# Fitting a nanobody to the helical face of a DUF1902 protein

The chemical problem at this site is that charged and greasy side chains sit side by side. The target, a bacterial DUF1902 domain-containing protein, presents a helix that mixes aspartate and glutamate with methionine, leucine and valine, next to a patch formed by another helix and nearby strands. Covering nonpolar surface is usually favorable, but taking water away from a carboxylate is costly.

The target sequence is: MSVIFEATIKVDNTNSWFIELKDTVDGRVELCEDLDVFEVKMLELSQDYGGNVDEVKWLKDDNVSPIIIDEIRIKMAQTKAKIEEERGESLTPKDSL

The starting nanobody is: EVQVVESGGGLVQPGGSLRLSCAASGFPSDSGSLTIGWYRQAPGNQHERVAIIASSGRIKYPDSVKGRFTISRDNAKNTGYLQMNSLKSEDTAVYYCATLAINAIFVVYPYWGQGTQVTVSS

In silico complex, binder last:
Amino acid sequence: MSVIFEATIKVDNTNSWFIELKDTVDGRVELCEDLDVFEVKMLELSQDYGGNVDEVKWLKDDNVSPIIIDEIRIKMAQTKAKIEEERGESLTPKDSL
Amino acid sequence: EVQVVESGGGLVQPGGSLRLSCAASGFPSDSGSLTIGWYRQAPGNQHERVAIIASSGRIKYPDSVKGRFTISRDNAKNTGYLQMNSLKSEDTAVYYCATLAINAIFVVYPYWGQGTQVTVSS
Repeated sequence: MSVIFEATIKVDNTNSWFIELKDTVDGRVELCEDLDVFEVKMLELSQDYGGNVDEVKWLKDDNVSPIIIDEIRIKMAQTKAKIEEERGESLTPKDSL
Repeated sequence: EVQVVESGGGLVQPGGSLRLSCAASGFPSDSGSLTIGWYRQAPGNQHERVAIIASSGRIKYPDSVKGRFTISRDNAKNTGYLQMNSLKSEDTAVYYCATLAINAIFVVYPYWGQGTQVTVSS
């Protein structure tokens, strides 16, 4: 059995983005208001599988603008750059969906 | 292969201290462990978060351990630590280290260790 999580980027009625994280095996759903919450919820959902998650599928709702996607990319890149600064090395980014 | 290995568990008397270590290795060269969490499970219970340090550096503890446990990380070594002071019998559990790496835009890797036993007993 493959353990697949779905992370869907959504916007609320104030046009603030959030991530709906779904465990497709058991149907658990977590709403993540930022990346810190997303990190915590990813770990906690994965604990039932010993962290053995085979795939995280990234999705977005139709009403999510490219500007919001770019905002999330920038936040993820800032996290990576902070690690590279602390380690003195460059982490190679991968293209995403 | 990615490996997450806990160490430092053992038997300790109430009021004692232990320091747990979480060594993470084998991550792809384009990733690193950004988020480190410590969880525990006692028999018959669900996993309980006891400390987390997010990629942002934000640290959170539940009330049950706040002021007694301290999480830290050494990003250069991909190693996390949990300093556990003023231990109580209620802290007896298997302690697990969990890591989350954000390697690239929308690429996320969660990994859990196999656990280390902490027993607090007279």

All structures and outcomes here are computed rather than measured, with each effect taken from a comparison of predicted interfaces. Numbering is sequential along each chain and follows no antibody scheme. Each variant is built on the running best and compared with it.

## CDR3 and the two helices

My guess from the modelling is that p.Leu100Phe weakens binding. The binder's Leu100, in CDR3, rests against target Glu39, Met42 and Leu43 on the acidic helix. Phenylalanine keeps those neighbors and also reaches target Phe38, while binder Arg49 ends up near the like charge of target Lys41. The rigid ring may fit less comfortably than leucine, even though it touches more of the target.

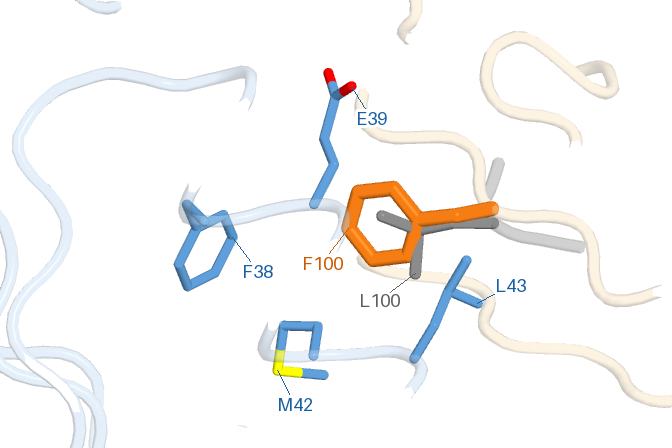
Binder change p.Leu100Phe is shown with the old side chain in gray, the new one in orange, and target Phe38, Glu39, Met42 and Leu43 in blue. Here and below, any dashes link polar atoms that lie close in one sampled model; a bond that most other predictions lack is treated as absent in the text.

Once p.Leu100Tyr is made, the binder is predicted to grip the target far more loosely than the running best does. No reliable placement of the binder emerges, so there are no new contacts to inspect. Tyrosine adds a hydroxyl to the ring, and I suspect that this spot cannot easily accommodate either.

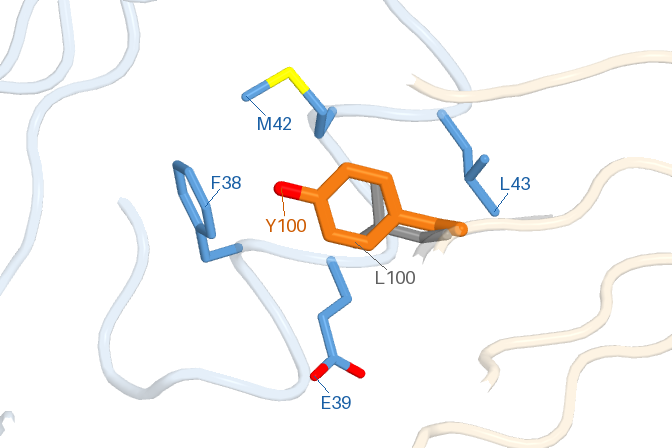
The close-up shows p.Leu100Tyr with target Phe38, Glu39, Met42 and Leu43.

Carrying p.Gly37His and p.Phe106Ala, the binder is severely impaired in predicted binding. Its Gly37, in CDR1, only grazes target Leu43, whereas Phe106, in CDR3, lies against target Trp58, Ile72, Arg73 and Met76 and makes a backbone hydrogen bond to Trp58. The variant's pose is too uncertain to read. Removing the ring could empty a nonpolar patch, and histidine could crowd a place where glycine fits, but the paired changes leave the blame unassigned.

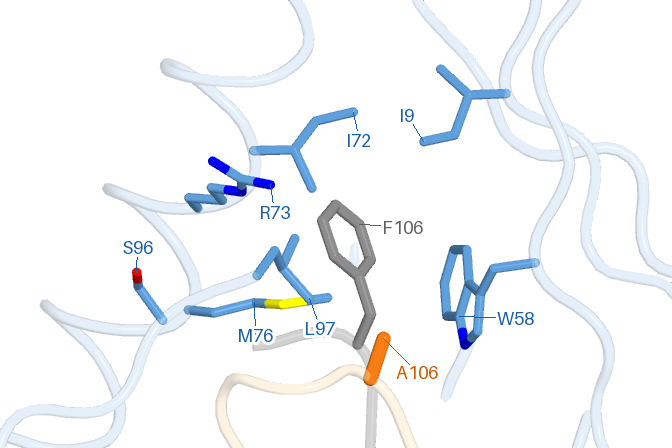
Here p.Phe106Ala appears among target residues including Ile9, Trp58, Ile72, Arg73 and Met76.

The change p.Ala104Tyr is expected to leave binding about as it is. Binder Ala104, in CDR3, has no consistent partner, while tyrosine reaches target Ala77 and Lys80. These contacts bring no clear benefit, perhaps because they stay largely exposed to water. The starting design remains the running best.

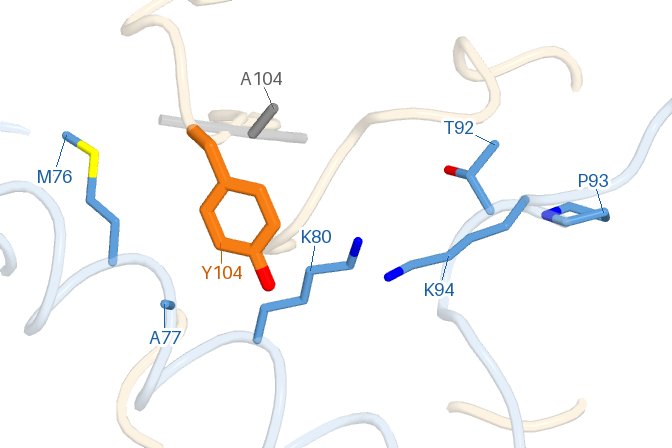
The view of p.Ala104Tyr includes target Met76, Ala77 and Lys80.

My reading of the prediction is that p.Pro110Leu strengthens binding. Proline at this CDR3 position touches target Ser46 and Val53. Leucine keeps Ser46, gives up Val53, and gains Met42, Leu43 and Gly51 as the binder shifts its pose. A longer aliphatic side chain plausibly suits the methionine and leucine on this helix, though releasing proline's backbone constraint may also contribute. This change is carried forward.

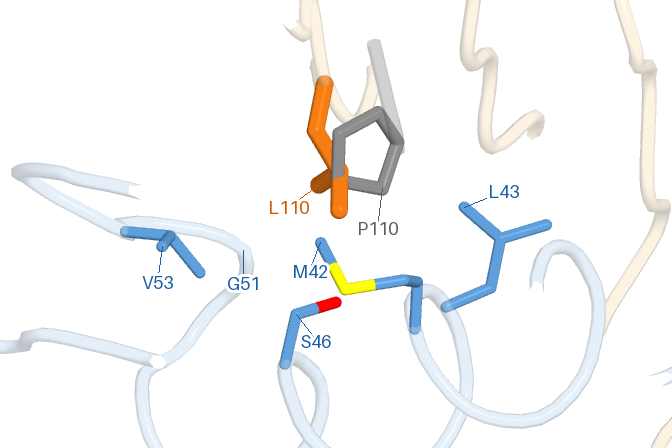
Target Met42, Leu43, Ser46, Gly51 and Val53 are drawn around p.Pro110Leu.

With p.Gly32Val and p.Ile102Met in place, the modelled grip is looser than that of the running best. In CDR1, Gly32 only brushes target Met76 and Ala77, while valine settles against Met76 and Lys80. In CDR3, methionine keeps the contacts of Ile102 with target Phe38 and Met76 and adds Trp58. Binder Asn75 also picks up target Arg87. These added contacts do not explain the decline, and neither change is tested alone.

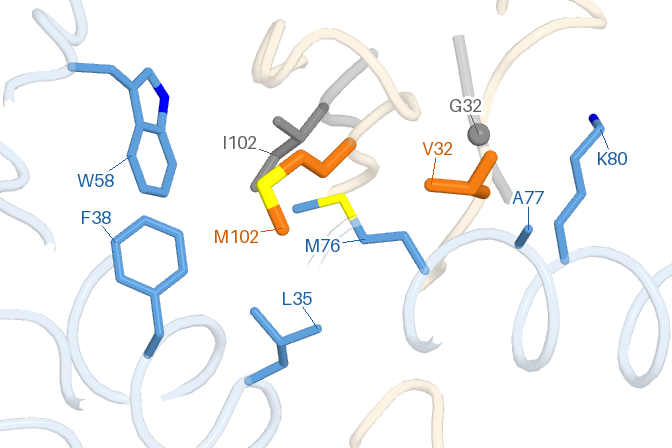
Both p.Ile102Met and p.Gly32Val are shown with target Leu35, Phe38, Trp58, Met76, Ala77 and Lys80.

Carrying p.Leu100Trp, the binder falls far below the running best in computed binding. The indole retains leucine's contacts with target Glu39, Met42 and Leu43 and adds Phe38, but the rest of CDR3 rearranges. Binder Ile102 trades target Phe38 for Trp58, binder Ala104 loses a backbone hydrogen bond to target Arg73, and binder Phe106 leaves target Ile9. New contacts from binder Ser33 and Asn75 do not compensate. With phenylalanine, tyrosine and tryptophan all faring worse, I infer that position 100 has too little room for an aromatic ring.

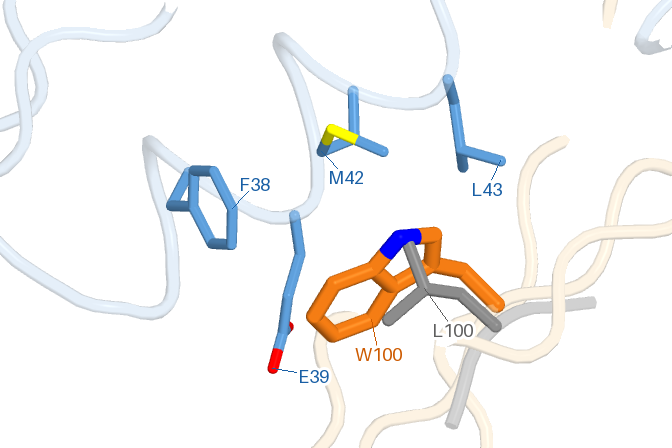
This view places p.Leu100Trp beside target Phe38, Glu39, Met42 and Leu43.

## CDR1 and CDR2 along the acidic helix

Together, p.Ser31Val and p.Ala54Phe are expected to improve binding. Ser31 in CDR1 has no steady partner, and valine there only skims target Lys80, Ile83 and Leu91. In CDR2, Ala54 touches target Asp36, and phenylalanine extends that contact to Val40, which binder Arg49 now touches too. Covering this nonpolar spot among the acids is an attractive explanation, but the pair does not isolate it. Both changes join the running best.

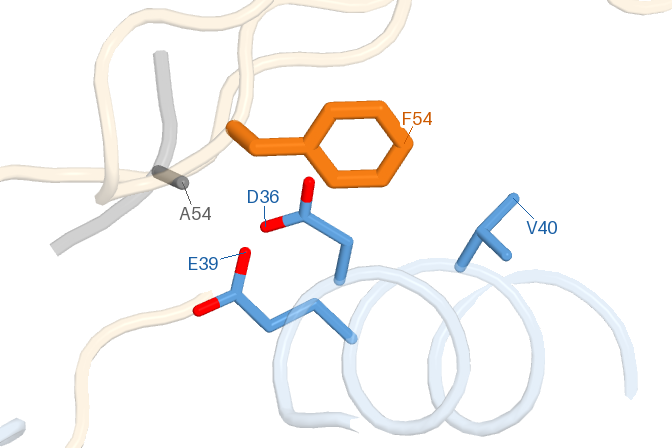
The change p.Ala54Phe is drawn with target Asp36, Glu39 and Val40.

My guess from the computed comparison is that p.Phe54Leu leaves binding essentially unchanged. Leucine still touches target Asp36, but both it and binder Arg49 lack the contact with target Val40. That cautions against crediting the previous gain to those Val40 contacts. Either sizeable nonpolar side chain may serve here, or binder Val31 may matter more than it appears to. Phe54 stays.

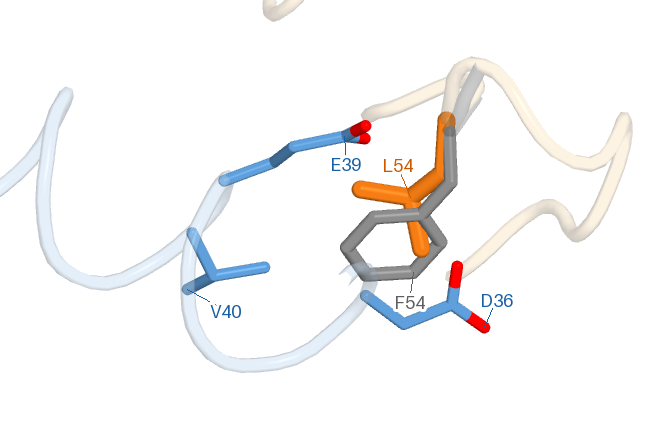
Target Asp36, Glu39 and Val40 accompany p.Phe54Leu in this close-up.

Once p.Thr35Lys is made, the binder is predicted to hold the target much more loosely. Thr35, in CDR1, sits against target Glu39 and hydrogen bonds to it. Lysine touches Glu39 and Leu43 but loses the hydrogen bond and forms no salt bridge. The pose shifts, and binder Arg49 comes off target Val40. Lysine is probably too long for a gap that threonine spans neatly, and an opposite charge is of little use if it cannot be placed well.

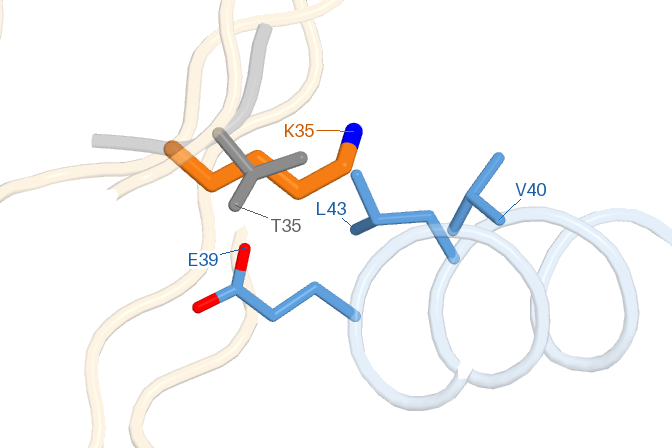
Shown here is p.Thr35Lys with target Glu39, Val40 and Leu43.

## The patch around target Trp58 and the flanks of CDR1

Carrying p.Phe106Ile, the binder is impaired in predicted binding. In the running best, Phe106 lies among target Ile9, Trp58, Ile69, Ile72, Arg73 and Met76, bridging strands and helix. Isoleucine preserves the backbone hydrogen bond to Trp58 but leans only on Trp58 and Met76. A new contact between binder Phe54 and target Glu39 does not make up the difference. This patch appears to need the breadth and reach of the ring.

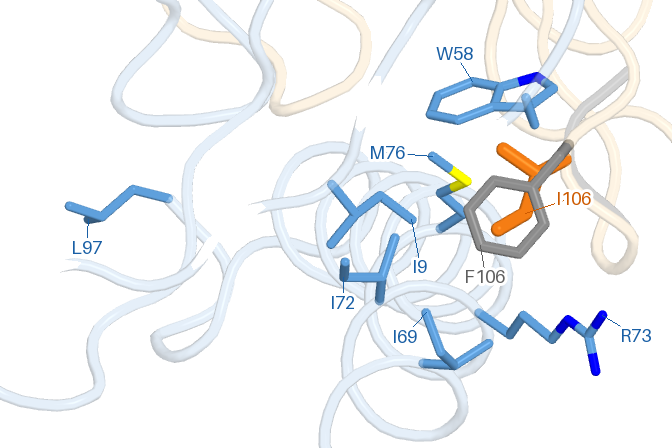
The close-up of p.Phe106Ile includes target Ile9, Trp58, Ile69, Ile72, Arg73 and Met76.

The change p.Ser33Gly is expected to make little difference to binding. Ser33, in CDR1, rests on target Ile83, whereas glycine has only a glancing contact with target Gln78. The serine contact seems to contribute little, and the running best is kept.

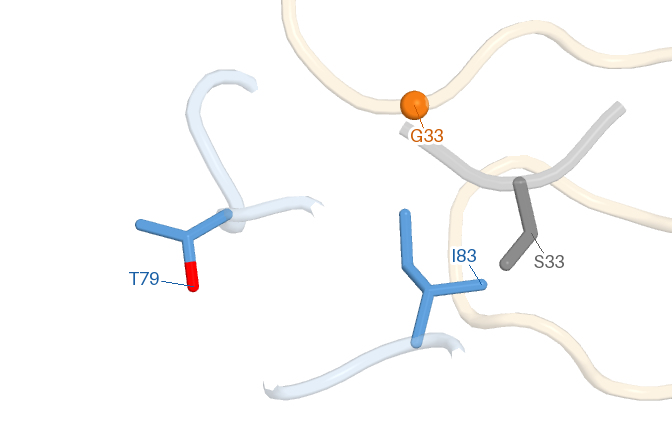
Target Thr79 and Ile83 are drawn next to p.Ser33Gly.

My expectation is that p.Gly37Ser with p.Phe106Ile weakens binding. Like glycine, serine at binder position 37 hardly reaches target Leu43. Ile106 keeps the backbone hydrogen bond and touches target Trp58, Arg73 and Met76, but misses Ile9, Ile69 and Ile72. Elsewhere, binder Phe54 gains target Glu39, binder Tyr39 loses its hydrogen bond to target Glu44, and binder Ile52 and Ala98 leave target Val40 and Leu43, respectively. Since p.Phe106Ile is unfavorable alone, it could account for this result, leaving the serine's own effect unclear.

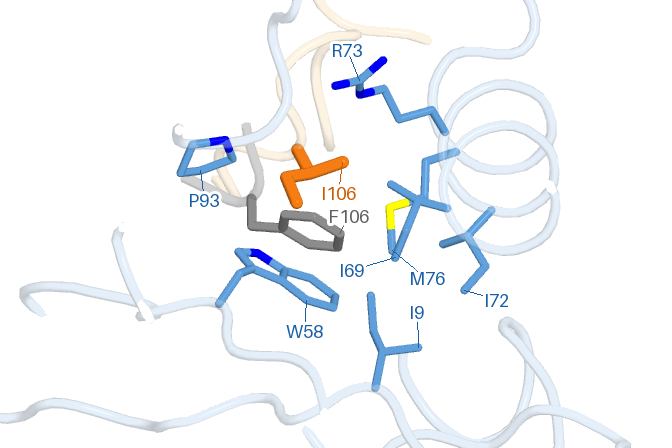
Here p.Phe106Ile is seen with target residues including Ile9, Trp58, Ile69, Ile72, Arg73 and Met76.

## The rim of the interface

Once p.Ser29Arg and p.Arg58Lys are made, the modelled grip is about as tight as that of the running best. In CDR1, Ser29 just grazes target Leu91, while arginine forms a salt bridge with target Glu89 but also approaches the positive Arg87. In CDR2, Arg58 has a salt bridge with target Asp36, which lysine reduces to a faint contact. Gains and losses may cancel, or all may be small. Neither change is kept.

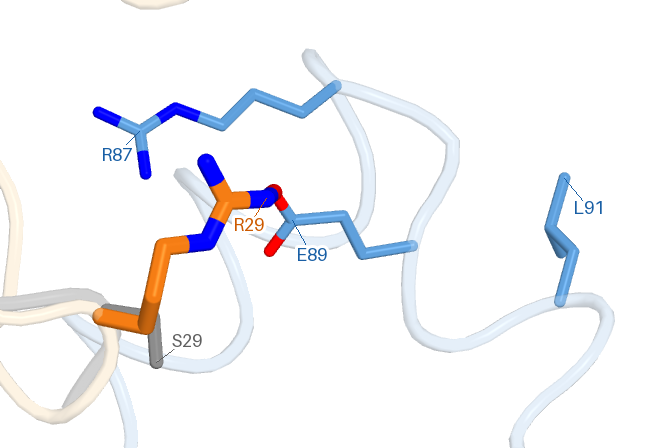
The view shows p.Ser29Arg with target Arg87, Glu89 and Leu91.

Carrying p.Ile105Met, the binder is effectively unchanged in predicted binding. Neither side chain at this CDR3 position makes a lasting contact with the target, despite being next to the well-engaged binder Phe106. A neutral result fits that picture, and isoleucine stays.

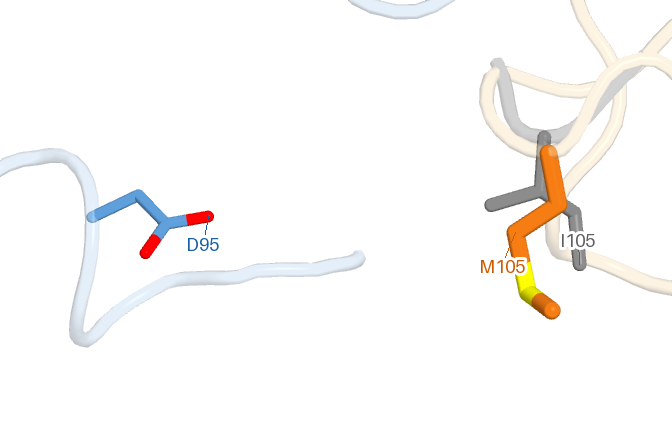
Target Asp95 is drawn alongside p.Ile105Met.

The change p.Arg58Tyr is expected to leave binding roughly as it is. The binder's salt bridge to target Asp36 gives way to a marginal contact from tyrosine. This single change suggests that the bridge is dispensable, as ion pairs often are when water can solvate both partners. The running best retains Arg58.

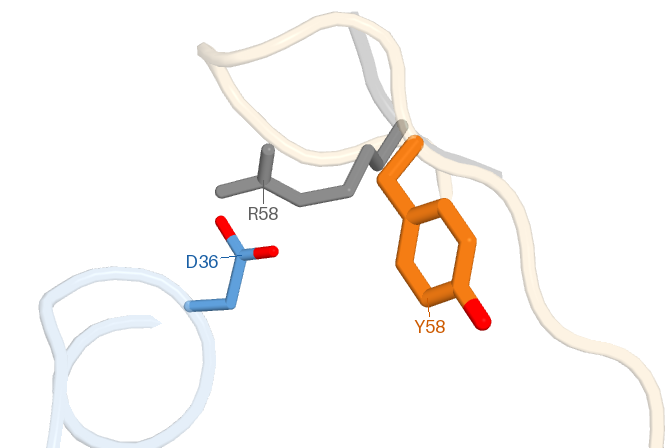
This close-up pairs p.Arg58Tyr with target Asp36.

## CDR3 around target Glu39 and Met42

My guess from the modelling is that p.Leu100Ile leaves binding about the same. Isoleucine touches target Glu39, Met42 and Leu43, just as leucine does. Binder Arg49 and Ile52 lose target Val40, and binder Ser55 loses its backbone hydrogen bond to target Glu39, without a clear penalty. Set beside the aromatic variants, this suggests that size matters more than branching at position 100. Leucine is retained.

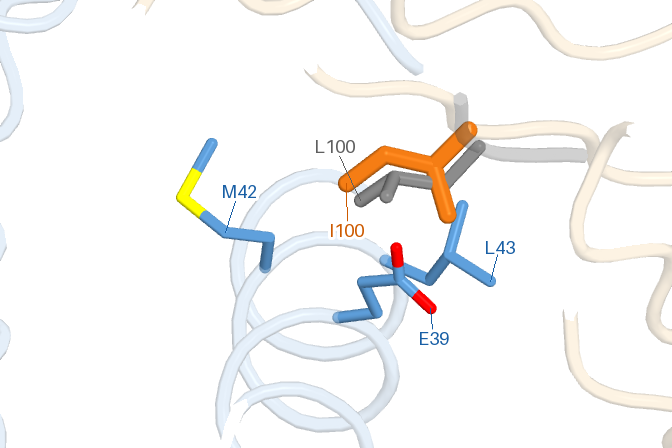
Target Glu39, Met42 and Leu43 are shown with p.Leu100Ile.

Once p.Ile102Lys is made, the binder is predicted to grip the target more tightly than the running best does. Ile102 lies against target Phe38 and Met76. Lysine keeps Met76, runs along Leu35 and Glu39, and forms a salt bridge with Glu39. The pose shifts, with binder Val108 taking up target Phe38, binder Phe54 gaining target Glu39, and binder Leu100 releasing target Leu43.

Lysine probably suits this mixed surface because its methylenes can cover nonpolar side chains while its amine meets the acid. Unlike lysine at binder position 35, it seems to approach that same glutamate from a suitable distance. This change is carried forward.

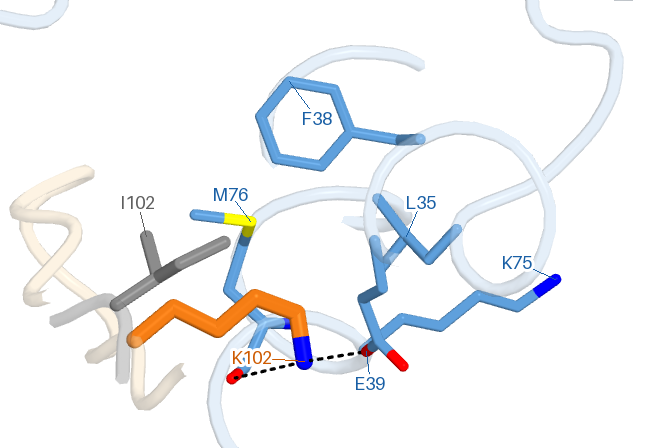
The change p.Ile102Lys appears with target Leu35, Phe38, Glu39, Lys75 and Met76.

Carrying p.Asn103Leu and p.Leu110Ile, both in CDR3, the binder is impaired in computed binding. Asn103 only brushes target Met76 and Ala77, and its replacement only brushes Met76. At position 110, isoleucine keeps target Met42 and Ser46 but loses Leu43 and Gly51, while binder Val108 loses target Val56. Branching closer to the backbone may cost position 110 some useful reach, although the two changes cannot be separated here. Neither is kept.

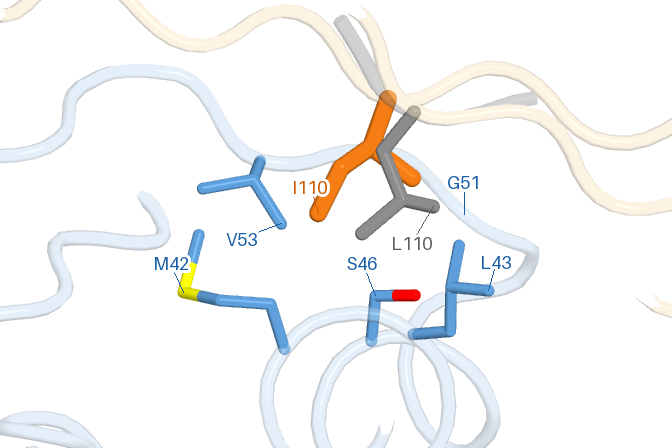
The close-up shows p.Leu110Ile with target Met42, Leu43, Ser46, Gly51 and Val53.

## The interface as a whole

The best design overall carries p.Ser31Val, p.Ala54Phe, p.Ile102Lys and p.Pro110Leu. It ranks far above the start in predicted binding, and its interface is modelled with confidence.

Its sequence is: EVQVVESGGGLVQPGGSLRLSCAASGFPSDVGSLTIGWYRQAPGNQHERVAIIFSSGRIKYPDSVKGRFTISRDNAKNTGYLQMNSLKSEDTAVYYCATLAKNAIFVVYLYWGQGTQVTVSS

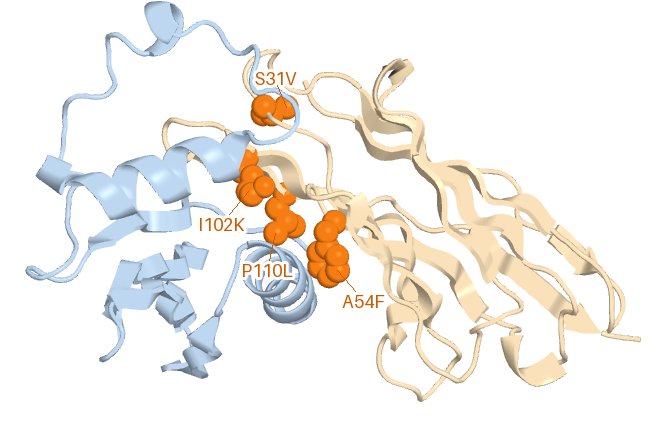
The whole complex is shown with the target in pale blue, the binder in pale orange, and the side chains that differ from the start as orange spheres.

On the target's nonpolar surfaces, the predictions favor matching each CDR3 side chain to the space available. That means phenylalanine at binder position 106 for the patch around target Trp58, leucine at 110 against target Met42 and Leu43, and leucine or isoleucine at 100.

Around target Glu39, they favor polar partners of the appropriate length: a short hydrogen-bonding threonine at binder position 35 and a long, positive lysine at 102. Nearby, phenylalanine and leucine serve about equally at binder position 54, both in the company of Val31. Binder Ser55 and Ser56 and framework residues Tyr39, Arg49 and Trp112 add polar contacts along the same helix, though no variant tests them directly.

The predictions argue against aromatic rings at binder position 100, lysine at 35, a smaller side chain at 106 and proline at 110. The changes tried at 29, 33, 58, 104 and 105 make little difference. An extra contact or a nearby opposite charge is not enough here, and the designs that fare best appear to cover the nonpolar patches without crowding while giving target Glu39 well-placed partners.